# Side-chain changes in a minibinder against a HigA family antidote protein

The target, an addiction module antidote protein of the HigA family from Alphaproteobacteria: MAALRRNRRPTVPGAILKAHYMEPRAISVTAMADALGLSRKHVSQIVNGHKRVEPTTAARLALVLGTTPRFWMNLQAAVDEWDASVEIAGWTPSATFAPPLPVGNDAATPAA

The starting minibinder, 65 residues long: QSIYDQFTPKQQKKLLKILKKHIGPDSYELIKKKAKSEEDFQKQLQKQADFYFKNTAIDYEDVIQ

The predicted pose of the binder on its target:
């Protein structure tokens, strides 16, 4: 896929949180942690890219910042997709399953 | 070339509406407040749209509906 050909990992949600929300609004790690009900360490790890934004954290961010939850979930999914592609580099499936042909008389019999 | 420019005018309008929804009204208004002109505001929105589209924050399917 062209996305793997990006040559670099996508921007993590924590970087977006820091650069586009916390810094412009002067929100400290401590204040964000308090608002989210998370530890300062947890939030620090998110903004530094060491910890994922879990779906429940995404939902809390949406309420705290006035975004949609899908915004954060989509950002994390892009990173997860990249990380998964790197993890499986060089892996080859032992089987693939082509979809059935779209022909009218093809109630395919699983004949052996 | 800008991803925004590759959409039809109808799709461009929808993309910016989706962007505003996703990033939130406060972030949207901050972009507007910092902009030097209406033209600059539109340029900044297009840059944000490109950035978030490239980072898959905005679903292609929602734009082309």
């Amino acid at each position: 896929m062209a996305a793997l050909r990006r040559n670099r990992r996508p921007t993590v949600p924590g970087a977006i949180l820091k650069a586009h929300y916390m810094e412009p609004r002067a929100i400290s790690v401590t204040a964000m942690a308090d608002a989210l009900g998370l530890s300062r360490k947890h939030v620090s790890q998110i903004v530094n890219g060491h910890k994922r934004v879990e779906p429940t954290t995404a939902a809390r961010l949406a309420l705290v910042l006035g975004t949609t939850p899908r915004f954060w979930m989509n950002l994390q999914a892009a990173v997860d997709e990249w990380d998964a592609s790197v993890e499986i580099a060089g892996w080859t499936p032992s089987a693939t399953f082509a979809p059935p042909l779209p022909v009218g008389n093809d109630a395919a019999t699983p004949a052996a | 070339q800008s991803i925004y420019d590759q959409f039809t005018p109808k799709q461009q309008k929808k993309l910016l509406k989706i962007l505003k929804k996703h990033i939130g009204p406060d972030s949207y208004e901050l972009i507007k407040k910092k902009a030097k002109s209406e033209e600059d505001f539109q340029k900044q929105l297009q840059k944000q749209a490109d950035f978030y589209f490239k980072n898959t924050a905005i679903d292609y399917e929602d734009v082309i509906q």

The site centred on a hydrophobic patch formed by the target's Ile16, Phe71 and Leu75, bordered by polar residues and several arginines. In the starting model, the binder's His22, Ile23, Tyr52 and Ala57 gathered around target Phe71, while its Asp59 and Asp62 formed salt bridges with target Arg70.

All structures and binding effects here were predicted by computation, not measured. Every mutation was in the binder, and each design was compared with the baseline, the best design up to that point.

## 1. His22 to Gln and Gly24 to Gln

Changing both His22 and Gly24 to Gln weakened the modelled interaction. His22, in the first helix, had hydrogen-bonded to target Thr68 and rested against target Arg70 and Phe71, while the loop residue Gly24 only grazed the target. The variant could not be placed reliably, and either losing the ring or crowding the loop might have been responsible.

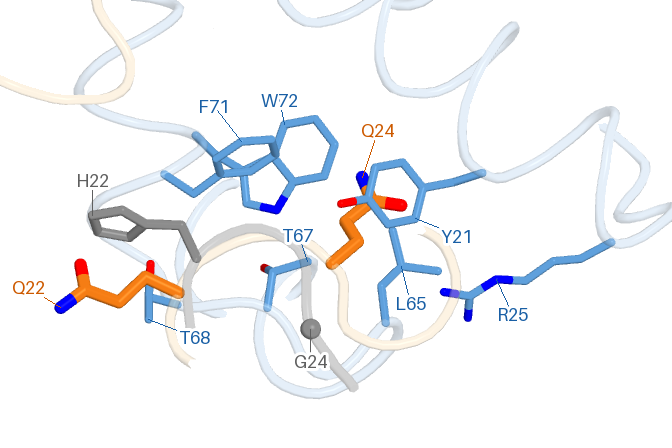
Gln22 and Gln24 overlaid on the baseline pose near target Tyr21, Thr68 and Phe71, with old side chains gray, new ones orange and target residues blue. These views use one predicted model apiece and draw its polar contacts as dashes; the text counts only contacts that most of the models share.

## 2. His22 to Gln and Ala57 to Gly

Pairing His22 to Gln with Ala57 to Gly was predicted to be harmful. From its loop, Ala57 had touched target Phe71 and Leu75 and made a backbone hydrogen bond to target Asn74. Glycine removes the methyl group and loosens the chain, but with an uncertain pose and His22 also changed, its share of the loss was unclear.

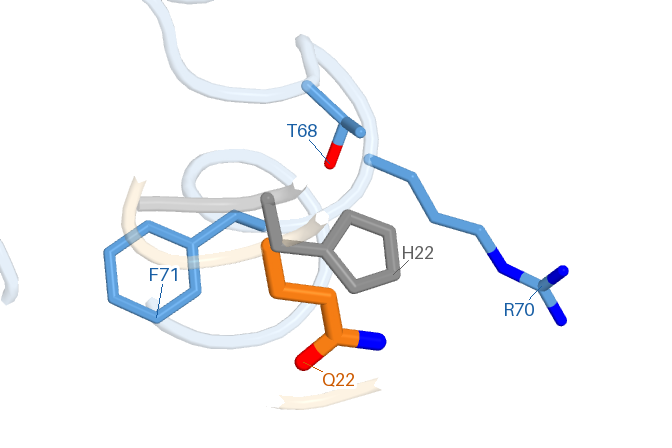
His22 to Gln beside target Thr68, Arg70 and Phe71.

## 3. Phe51 to Asn and Thr56 to Asp

With Phe51 to Asn and Thr56 to Asp, computed binding went down. Phe51, on the third helix, had covered target Thr11, Ile16 and His20, whereas Thr56 made only glancing contacts. No dependable pose emerged. Trading a broad aromatic face for a small amide seemed the likelier cost, though the mutations were not separated.

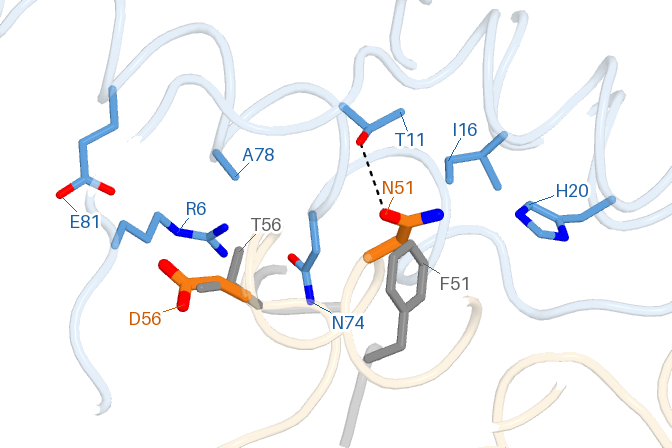
Phe51 to Asn and Thr56 to Asp, with target Arg6, Thr11, Ile16, His20 and Asn74.

## 4. Gln48 to Glu and Tyr52 to Leu

The design carrying Gln48 to Glu and Tyr52 to Leu was expected to be a weaker binder. Tyr52 had laid its ring against target Ile16 and Phe71 and hydrogen-bonded to target His20, which Gln48 scarcely reached. Leucine lacks both the ring and the hydroxyl, a plausible explanation, although the placement was doubtful and the new charge may also have mattered.

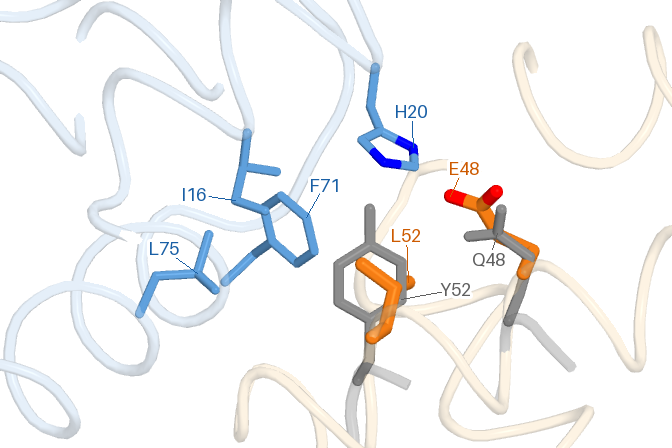
Gln48 to Glu and Tyr52 to Leu near target Ile16, His20, Phe71 and Leu75.

## 5. Asn55 to Tyr and Thr56 to Phe

Mutating Asn55 to Tyr and Thr56 to Phe lowered computed binding. Asn55, at the end of the third helix, had hydrogen-bonded to the backbone of target Thr11. Adjacent aromatic rings may have suited this polar edge poorly, but the model was too uncertain to show where they went.

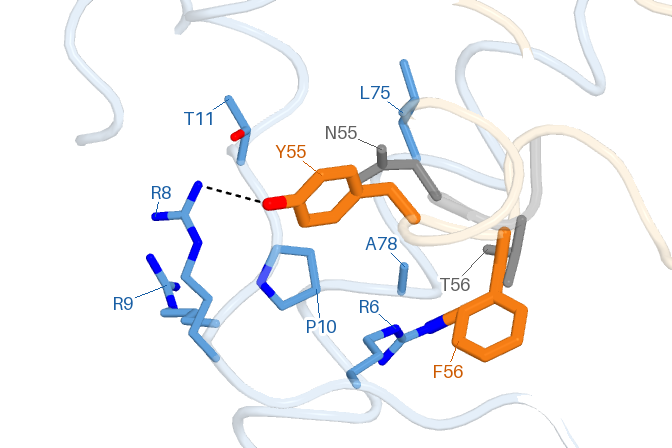
Asn55 to Tyr and Thr56 to Phe among target Arg6, Arg8, Thr11 and Ala78.

## 6. Gly24 to Ile

On its own, Gly24 to Ile was predicted to be harmful. The glycine had merely brushed target Gly66 and Thr67, and the variant had no trustworthy pose, so contacts did not explain the result. The turn between the first two helices may need glycine's small size or backbone freedom, which would also fit design 1.

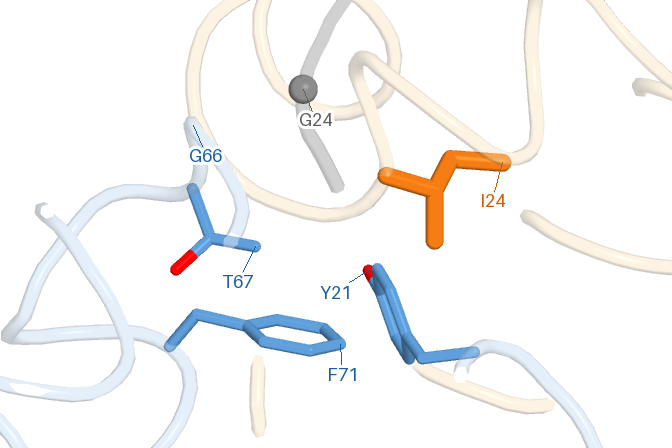
Gly24 to Ile superimposed on the baseline pose, with target Tyr21, Gly66, Thr67 and Phe71.

## 7. His22 to Val and Leu30 to Val

After His22 to Val and Leu30 to Val, the modelled interaction got weaker. Leu30, on the second helix, had only skimmed target Pro24, whereas His22 was closely engaged with target Thr68, Arg70 and Phe71. The new arrangement was unresolved. Valine, like glutamine, cannot reproduce a flat polar ring, but His22 was never changed alone.

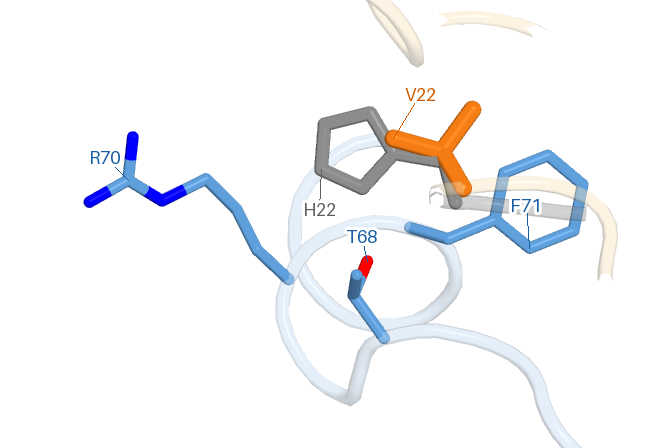
His22 to Val with target Thr68, Arg70 and Phe71.

## 8. Ala57 to Asn

The single mutation Ala57 to Asn sent computed binding down. It put a larger, polar group where a methyl had met target Phe71 and Leu75. No reliable pose was found, but an amide would probably be hard to accommodate against that hydrophobic surface.

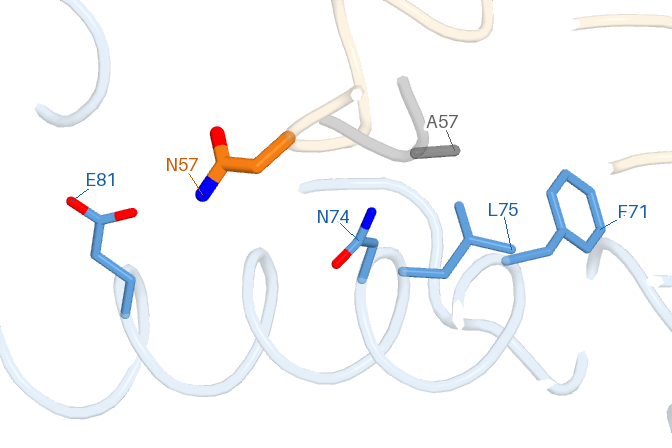
Ala57 to Asn overlaid on the baseline pose near target Phe71, Asn74 and Leu75.

## 9. Ile23 to Met and Asn55 to Ile

Combining Ile23 to Met with Asn55 to Ile was expected to give a weaker binder. Ile23, ending the first helix, had leaned on target Phe71 and made a backbone hydrogen bond to target Tyr21. Flexible methionine might pack less well there, and an isoleucine side chain cannot replace Asn55's hydrogen bond. The pose was too uncertain to distinguish these, and the starting design remained the baseline.

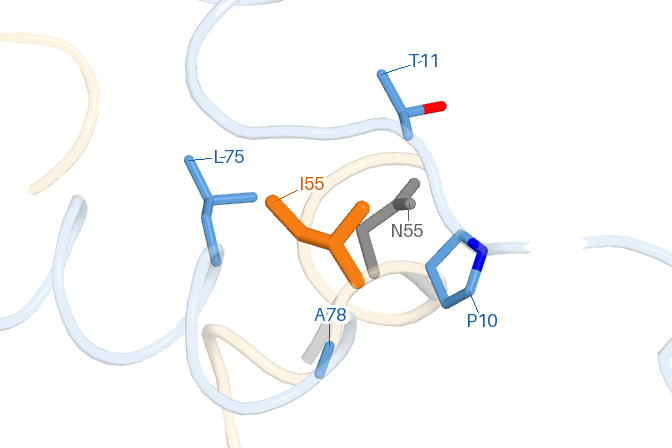
Asn55 to Ile laid onto the baseline pose beside target Pro10, Thr11, Leu75 and Ala78.

## 10. Lys21 to Arg and Asn55 to Glu

With Lys21 to Arg and Asn55 to Glu, the modelled interaction got much stronger. Glu55 kept the hydrogen bond to the backbone of target Thr11, added one to its side chain, packed against it, and formed a salt bridge with target Arg8. In the first helix, Arg21 only grazed target Thr67 and Thr68, whereas Lys21 had rested on Thr68. Binder Phe51 also lost its packing against target Thr11.

A longer, negatively charged side chain suits this arginine-rich edge, so Glu55 was the more plausible contributor, although neither mutation was tested alone. Both were carried forward in the new baseline.

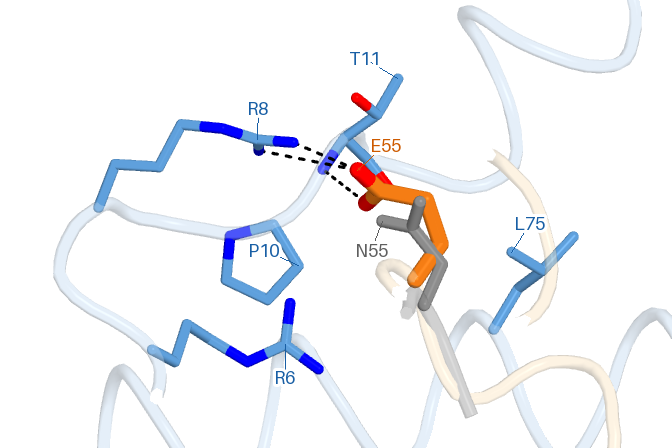
Asn55 to Glu with target Arg6, Arg8, Pro10 and Thr11.

## 11. Ser27 to Gln

Ser27 to Gln, in the second helix, was predicted to be very harmful. Like serine, glutamine hydrogen-bonded to target Arg25, and it also bonded to the backbone of target His20 and lay against target Tyr21. Elsewhere, however, binder Glu55 lost its packing on target Thr11, and binder Asp59 lost a hydrogen bond to target Asn74 that the new baseline had. The longer side chain may have gained its local contacts by shifting the rest of the binder.

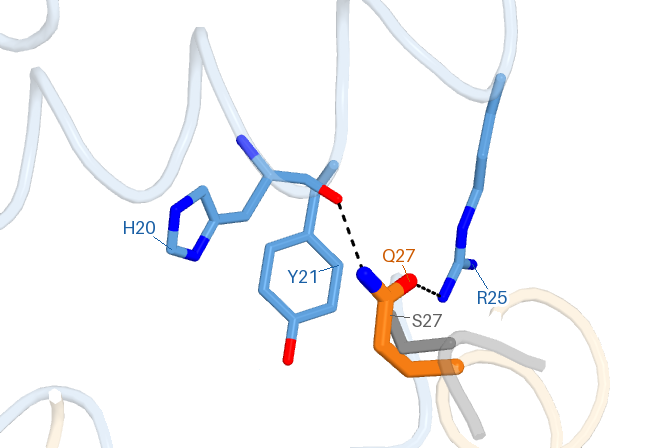
Ser27 to Gln beside target His20, Tyr21 and Arg25.

## 12. Ala57 to Val

When Ala57 was changed to Val, computed binding fell sharply. Valine is hydrophobic, as target Phe71 and Leu75 are, yet the variant could not be docked convincingly. Taken with the asparagine result, this suggested that there was room for little more than a methyl group.

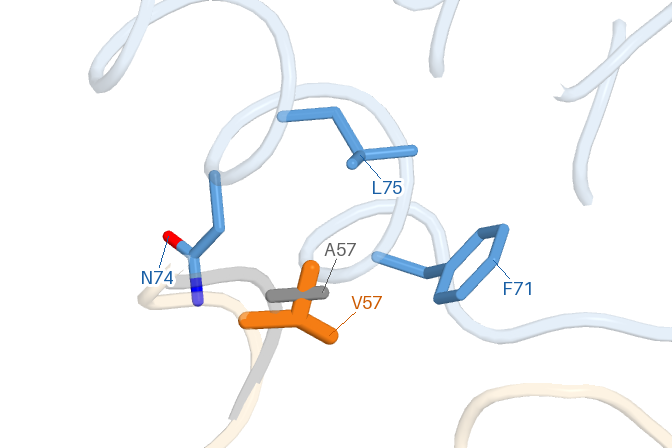
Ala57 to Val with target Phe71, Asn74 and Leu75.

## 13. Asp59 to Pro

Asp59 to Pro made the modelled interaction far weaker. From the loop before the last helix, the aspartate had formed a salt bridge with target Arg70 and a hydrogen bond with target Asn74. Proline kept only slight contact with either. Losing the carboxylate probably mattered, and proline's ring may also have constrained the loop.

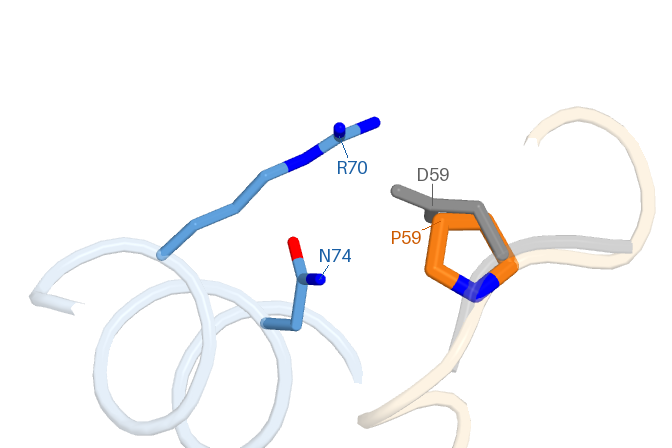
Asp59 to Pro beside target Arg70 and Asn74.

## 14. Phe7 to Tyr

The Phe7 to Tyr design was expected to be a much weaker binder. Phe7, in a loop near the binder's amino terminus, had rested against target Met1. That contact hardly explained so large an effect from an added hydroxyl, and the variant's placement was unreliable.

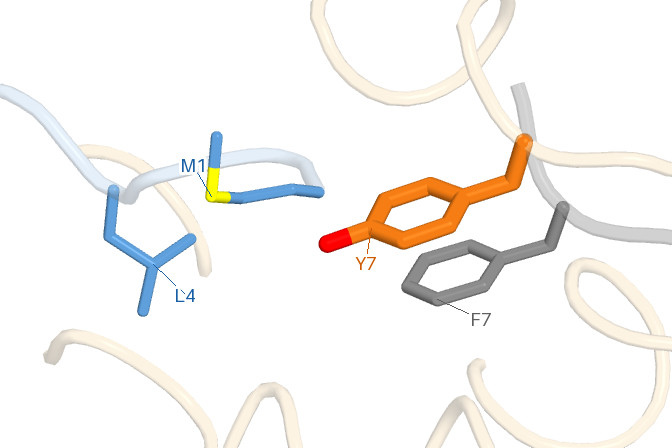
Phe7 to Tyr near target Met1 and Leu4.

## 15. Phe7 to Ser

Phe7 to Ser also brought computed binding down steeply. It removed the ring that had met target Met1, and again no clear pose emerged. Since both a larger and a smaller polar replacement fared badly, this position may need a nonpolar ring, perhaps to support the binder's own fold.

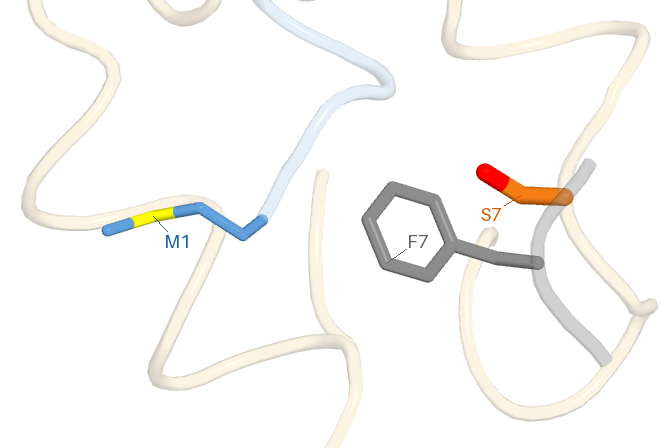
Phe7 to Ser with target Met1.

## 16. Thr56 to Gly

Thr56 to Gly was predicted to be helpful. In the baseline, the threonine had hydrogen-bonded to target Arg6, while glycine only skimmed target Arg6, Asn74 and Ala78. Binder Glu55 also lost its packing on target Thr11, so contacts did not explain the gain. Glycine may have let the loop turn out of the third helix with less strain. The mutation was kept.

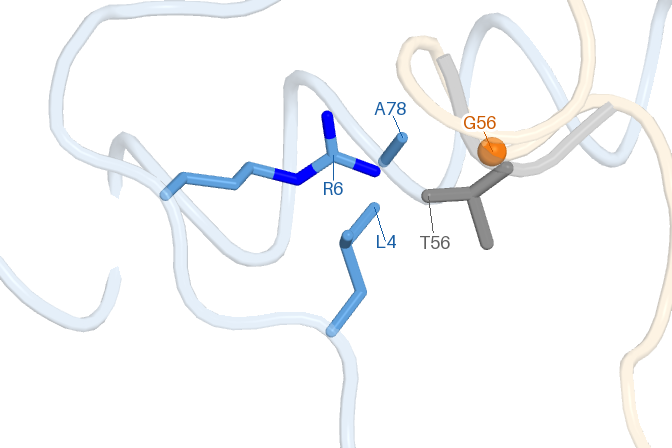
Thr56 to Gly near target Leu4, Arg6 and Ala78.

## The final design and what the target wants

Design 16 was the best overall. It carried Lys21 to Arg, Asn55 to Glu and Thr56 to Gly, had a confidently modelled interface, and was expected to be a much stronger binder than the starting design.

Its sequence: QSIYDQFTPKQQKKLLKILKRHIGPDSYELIKKKAKSEEDFQKQLQKQADFYFKEGAIDYEDVIQ

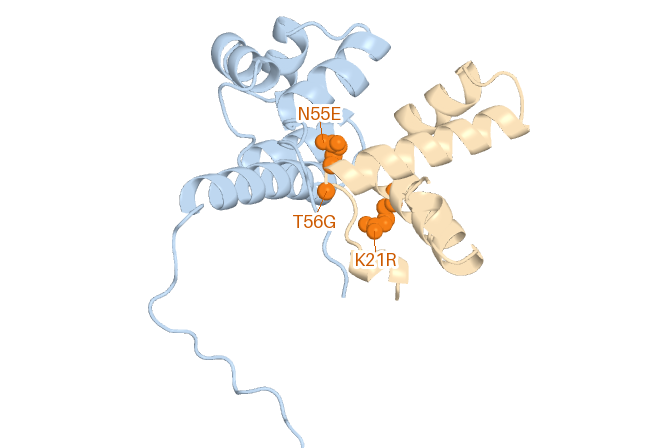
The final complex, with the target pale blue, the binder pale orange and side chains that differ from the start as orange spheres.

The predictions favored a closely fitted centre: binder His22, Ile23, Tyr52 and a small Ala57 around target Phe71, with the aromatic Phe51 over target Ile16 and His20. Of these, only Ala57 was tested alone. Support for the others came from their contacts and from paired mutations.

Around that centre, they favored acidic side chains facing the target's arginines. In the final model, binder Glu55 paired with target Arg8, binder Asp59 and Asp62 with target Arg70, and binder Asp26 with target Arg25. They also favored glycine at binder loop positions 24 and 56, a short serine at 27 and phenylalanine at 7, although it was binder Tyr60 that lay against target Met1 in the final model.

The changes to avoid, on these predictions, were extra bulk at binder positions 24, 27 and 57, polar replacements at 7, proline in place of the acid at 59, and probably the loss of the rings at 22, 51 and 52.